User: The target is a HicB family protein from Escherichia coli.

Target sequence: MMKTRLLISQASNIITIKGQPAAVTFEADINAFRGKFLNVNGYCDFVATSIEALYREGESALDEWMADCEEDGIALFVKKSKNA

Starting minibinder: SRAAQIRAMKARLLRDLNADMAQITDPETLRQLSSIRDRVENEDLSLDEVIKLFRRSHFIFQFALLRAAQ

This is the structural model for those sequences.
């Protein structure tokens, strides 16, 4: 039987929120978790005092960031390098 | 403690706000960030309120940079 820890360690502190990967770090100076979406245009981060709360904060953060991008006509996601 | 965490988060947020505002020339963005700074300095905020202001201030600054880069 495969242990859950092995699957989590392969994720390397990445969580998925609404299909988007976010890197998670612990910010010792504020005793809180920080998430940062890896594929969004710009810089979308969020903080929470538990992992459970971090998922909820991240969902709100992404929703708000997406709405702001849509309002201004800015692409939500960075483009991958292209064959040009 | 809870109070120590709130103080730590306020201090980090104020440091971020001051650094961010030094990089901004857009008057509306500066007004928004200054309004958040005033709340952090002058209000008795709960932990949840500080967390939400942390995100709001980062979003205002980062989106201003993103708009400027378009």
């Amino acid at each position: 039987m495969m242990k859950t820890r092995l699957l989590i360690s392969q994720a390397s502190n990445i969580i998925t929120i609404k299909g988007q990967p976010a890197a998670v770090t612990f910010e010792a100076d504020i005793n809180a978790f920080r998430g940062k979406f890896l594929n969004v245009n710009g810089y979308c981060d969020f903080v929470a005092t538990s992992i459970e709360a971090l998922y909820r904060e991240g969902e709100s953060a992404l929703d708000e960031w997406m709405a702001d991008c849509e309002e201004d006509g800015i692409a939500l996601f960075v483009k991958k390098s292209k064959n040009a | 403690s809870r109070a120590a965490q709130i103080r730590a988060m306020k201090a980090r947020l104020l440091r971020d706000l001051n650094a961010d505002m030094a990089q901004i020339t857009d008057p509306e963005t500066l007004r928004q960030l200054s309004s958040i700074r005033d709340r952090v300095e002058n209000e008795d905020l709960s932990l949840d309120e500080v967390i939400k202001l942390f995100r709001r201030s980062h979003f205002i600054f980062q989106f201003a940079l993103l708009r400027a880069a378009q």

All structures and binding outcomes here are computed, and none comes from an experiment. What does the binder swap R12I do?

Reply: Predicted binding is far weaker. In the binder's first helix, R12 forms salt bridges with the target's E27 and D29 and rests against I30. With isoleucine, the model finds no reliable placement for the binder, which suggests that this acidic patch needs a positive partner.

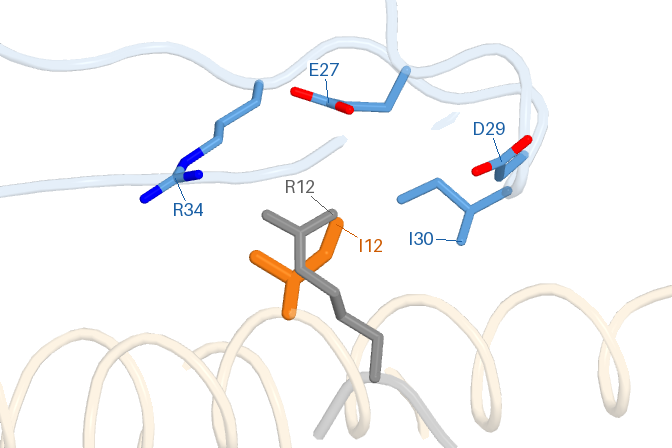
R12I beside target E27, D29, I30 and R34, with the old side chain gray, the new one orange and target residues blue. Here and below, any dashes link polar atoms that lie close in one sampled model; the text follows the consensus of the predictions, so the two can differ.

User: What about I51Y?

Reply: It scores far below the baseline, still the starting design. I51, in the binder's third helix, sits against V47 on a target strand. The tyrosine variant has no trustworthy bound arrangement, perhaps because the ring is too bulky here.

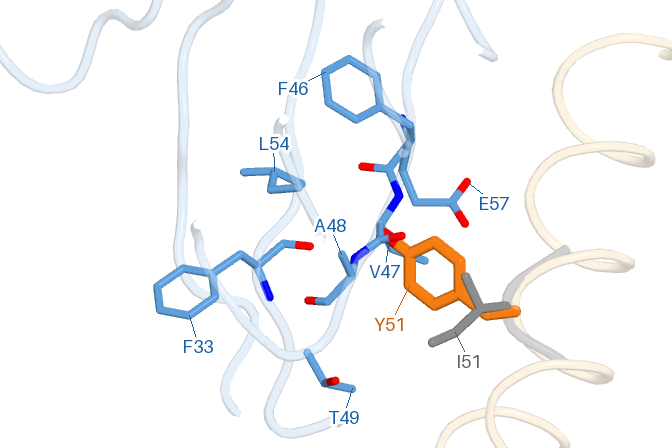
I51Y overlaid on the baseline's pose, near target V47, A48, T49 and E57.

User: And I51L at the same position?

Reply: Predicted affinity is essentially unchanged. Leucine keeps the contact with target V47, and binder R55 adds a hydrogen bond to target S60. A similarly sized aliphatic side chain seems to serve equally well, and I51 stays.

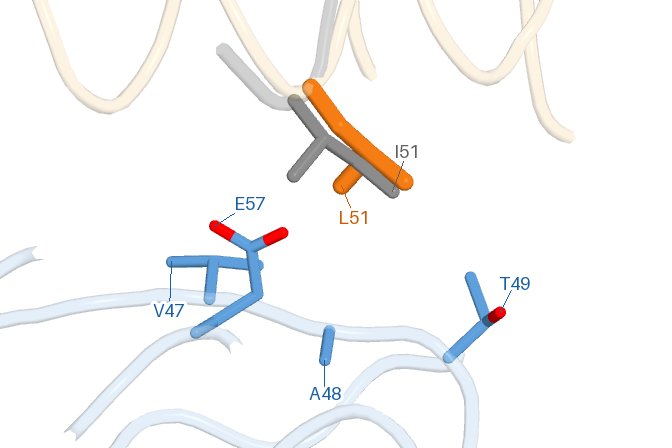
I51L with target V47, A48, T49 and E57.

User: How does R67N fare?

Reply: The calculation disfavors it. Late in the third helix, binder R67 forms a salt bridge with target D72, whereas the short, neutral asparagine only grazes D72 and I74. Binder R55 gains a hydrogen bond to target S60, but binder L66 slips off target N41. Either charge or reach could account for the drop.

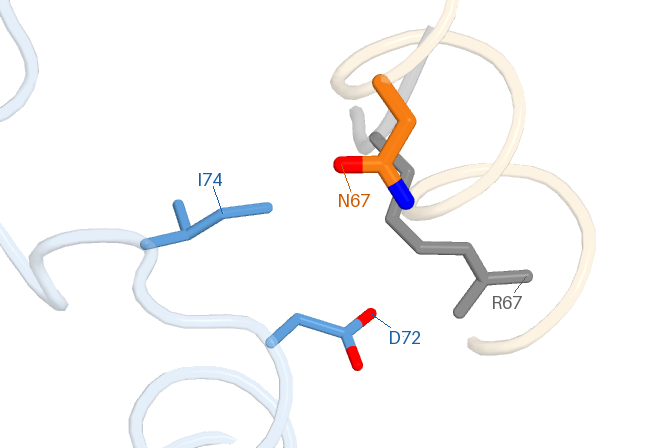
R67N with target D72 and I74.

User: What happens with R56E?

Reply: Predicted affinity is much lower, and no dependable complex emerges. Binder R56 has no persistent target contact, so the contacts don't explain this. One possibility is that reversing its charge brings repulsion from the target's nearby E64 and D68.

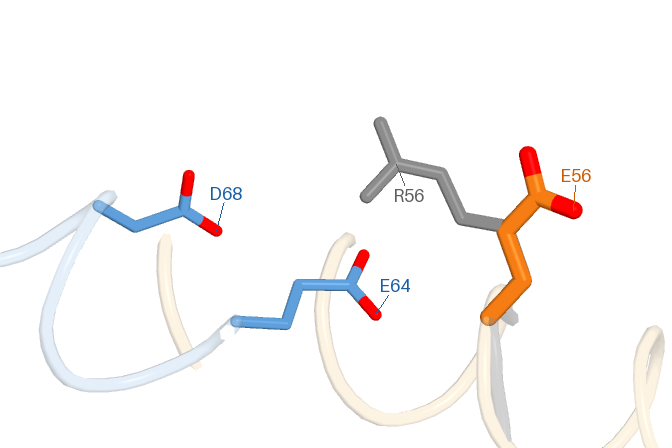
R56E superimposed on the baseline's pose, with target E64 and D68.

User: What does Q62N do?

Reply: Predicted binding is stronger, and this variant becomes the baseline. Asparagine, one carbon shorter, lies against target Y43 and W65 just as glutamine does. Elsewhere, binder R15 gains a salt bridge to target D29, and binder I51 reaches target E57. Binder F59 moves from target C44 and A61 toward D68, while binder R55 loses its hydrogen bond to the target's E57 backbone. The shorter amide may let the helix settle more comfortably.

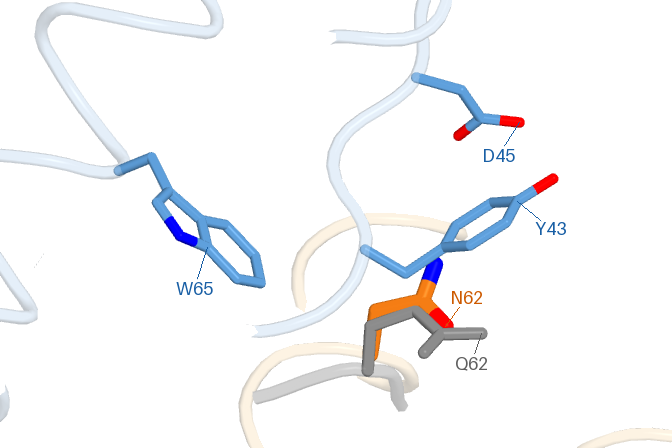
Q62N with target Y43, D45 and W65.

User: How about Q5H?

Reply: It scores level with the new baseline. Like glutamine, histidine in the first helix hydrogen bonds to the backbone of target I30 and N31. It also leans on N31, and binder N62 gains a hydrogen bond to the target's Y43 backbone. Either polar side chain appears adequate, and Q5 remains.

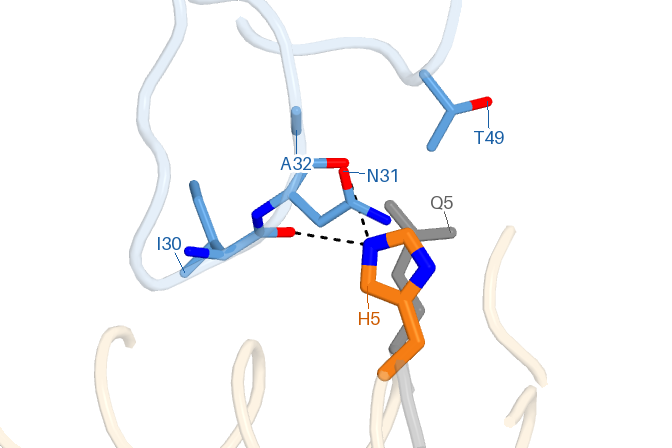
Q5H with target I30, N31, A32 and T49.

User: What is the effect of R67K?

Reply: Predicted affinity holds about steady, so R67 stays. Lysine keeps the positive charge but only brushes target D72 and I74. The salt bridge to D72 therefore looks dispensable.

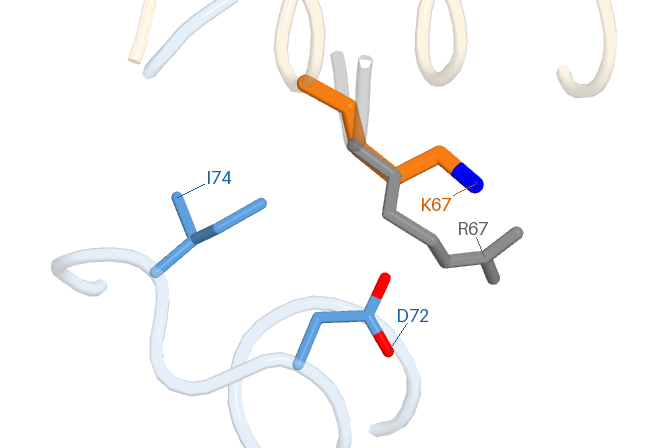
R67K with target D72 and I74.

User: And L66F?

Reply: This swap is strongly disfavored by the calculation. Binder L66 nestles among the target's loop residues N41, G42 and I74 and its helical W65. Phenylalanine keeps the loop contacts but loses W65, as does binder N62. The larger, rigid ring probably pushes this part of the helix off the tryptophan.

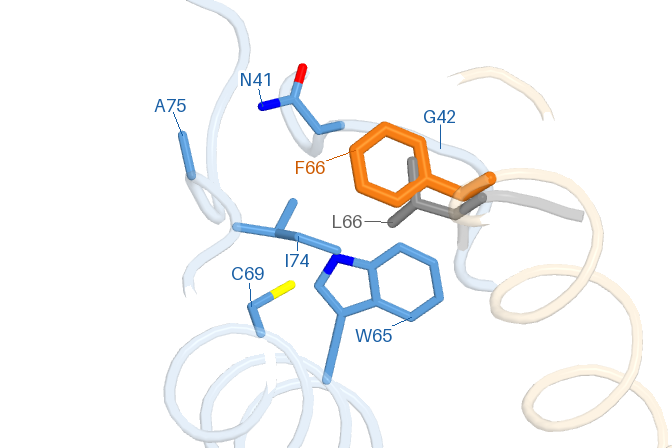
L66F with target N41, G42, W65, C69, I74 and A75.

User: What about F63V?

Reply: Predicted binding weakens sharply. Binder F63 spans target W65, D68, C69 and D72, while valine reaches only W65 and D68. Binder L66 also leaves target N41 and G42, and binder K52 loses its salt bridge to target E57. A new salt bridge from binder R67 to target D68 does not compensate. This broad surface seems to need a large side chain.

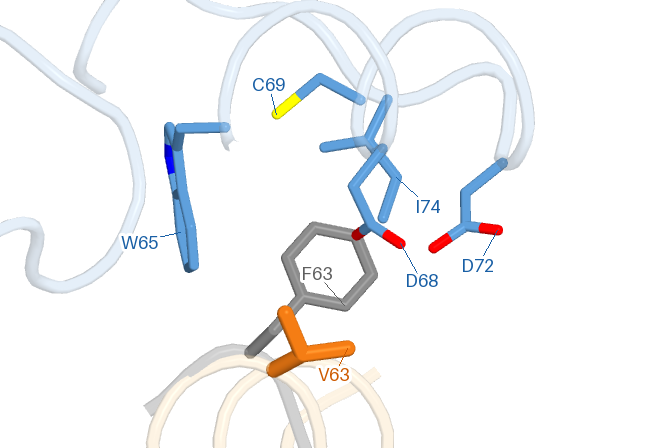
F63V with target W65, D68, C69, D72 and I74.

User: How does N62D compare?

Reply: It falls far below the baseline in the calculation. Aspartate has nearly asparagine's shape but puts a negative charge beside target D45. It keeps target Y43 and loses W65, which binder L66 also leaves. Among other shifts, the salt bridge from binder K52 to target E57 disappears. Charge repulsion is the likeliest cause.

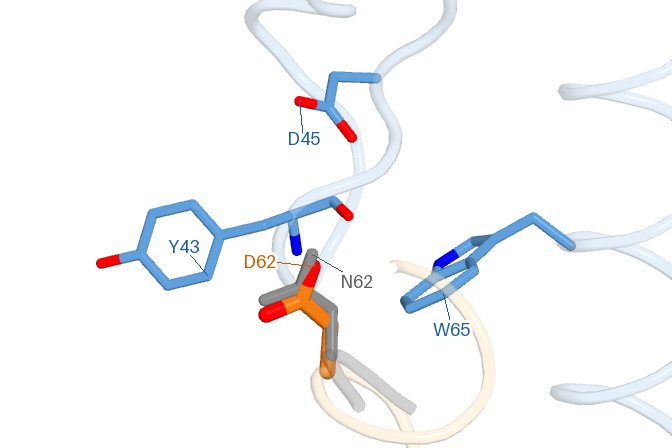
N62D with target Y43, D45 and W65.

User: What does F59Y give?

Reply: Predicted affinity is lower. Binder F59 lies against E64, W65 and D68 on the target's helix. Tyrosine adds hydrogen bonds to D68 and to the backbone of E64 and W65. However, binder R15 loses its salt bridge to target D29, and binder I51 and K52 lose target E57. Accommodating the hydroxyl may displace the binder at a cost those bonds cannot repay.

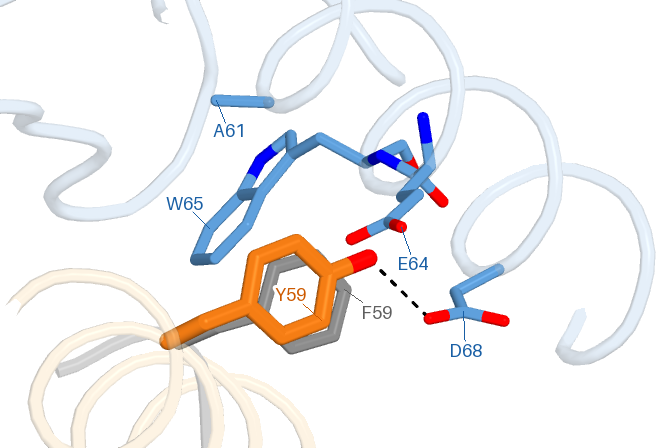
F59Y with target A61, E64, W65 and D68.

User: And F59H?

Reply: The calculation favors it, and it joins Q62N in the baseline. Histidine keeps phenylalanine's contacts with target E64, W65 and D68 and adds a hydrogen bond to D68. Binder N62 now bonds to the target's Y43 backbone and binder F63 touches target I74, although binder K52 loses its salt bridge to target E57. Tyrosine also bonds to D68, so the advantage may lie in offering that bond from a smaller ring.

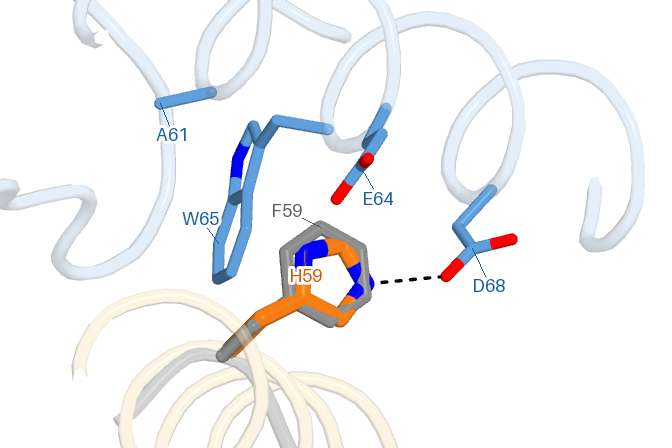
F59H with target A61, E64, W65 and D68.

User: What happens with I51F?

Reply: Predicted binding is much weaker. Isoleucine touches target V47 and E57, whereas phenylalanine keeps V47 and turns toward A32 and T49. Binder L47, R55 and F63 lose their contacts with target T49, S60 and I74, respectively. Together with tyrosine's result, this suggests that an aromatic ring here unseats the helix.

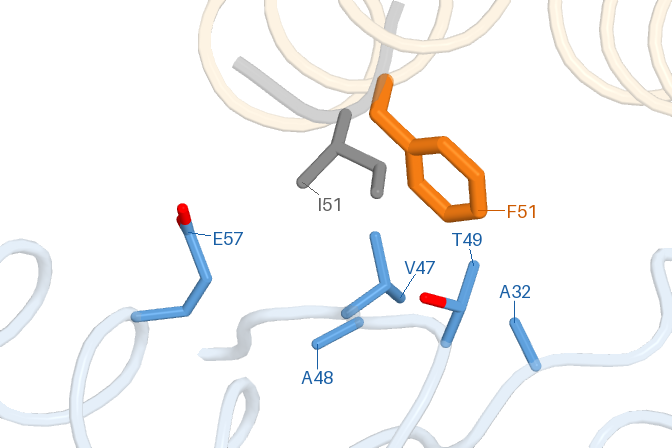
I51F with target A32, V47, A48, T49 and E57.

User: How does H59K do?

Reply: It scores on a par with the baseline, which keeps H59. Lysine still lies along target E64 and W65, and a salt bridge to D68 replaces histidine's hydrogen bond. A ring is apparently optional if the side chain can cover this surface and pair with the aspartate.

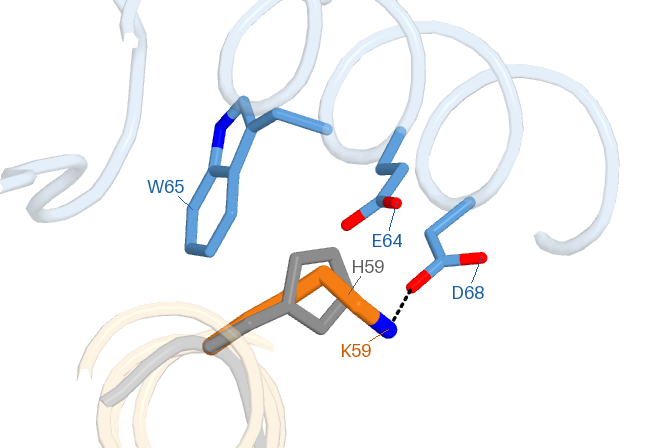
H59K with target E64, W65 and D68.

User: What about R67F?

Reply: Predicted affinity hardly moves, and R67 is retained. Phenylalanine rests against target D72 in place of the salt bridge. Since arginine, lysine and phenylalanine are all tolerated while asparagine is disfavored, size may matter more than charge here.

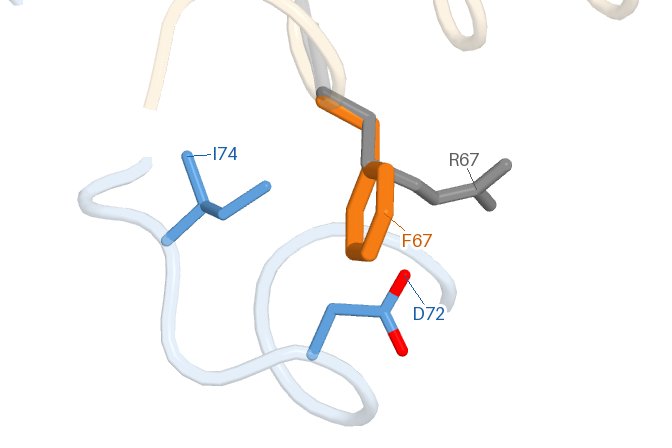
R67F with target D72 and I74.

User: Which design is best overall?

Reply: The design carrying F59H+Q62N. Its predicted affinity is far higher than the starting design's, and its interface is modelled with confidence.

Final sequence: SRAAQIRAMKARLLRDLNADMAQITDPETLRQLSSIRDRVENEDLSLDEVIKLFRRSHHIFNFALLRAAQ

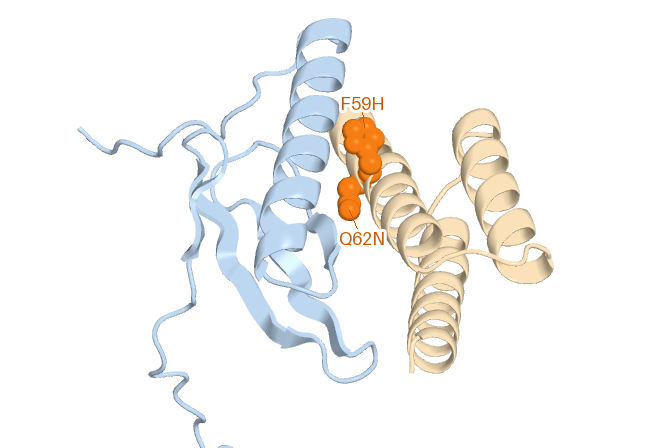
The whole final complex, with the target pale blue, the binder pale orange and the side chains that differ from the start as orange spheres.

User: What does this target want from a binder?

Reply: The predictions favor a binder that meets the target's acidic patches with positive or neutral polar groups and fits its nonpolar surfaces closely. In the first helix, that means R12 facing target E27 and D29, supported by R15, and glutamine or histidine at binder position 5 to bond with the target's backbone.

The third helix carries most of the interface. There the predictions favor isoleucine or leucine at 51 against target V47, histidine or lysine at 59 beside target D68, and a short neutral amide at 62 against target Y43 and W65. Binder F63 and L66 supply the hydrophobic cover around target W65 and I74, while position 67 accepts varied larger side chains. Binder R55 pairs with target E57 and E64, and binder H58 with target D45, though neither is tested by a swap.

In the binder, the calculations argue against losing R12, placing acids at 56 or 62, putting aromatic rings at 51 or 66, using tyrosine at 59, and shrinking 63 to valine or 67 to asparagine.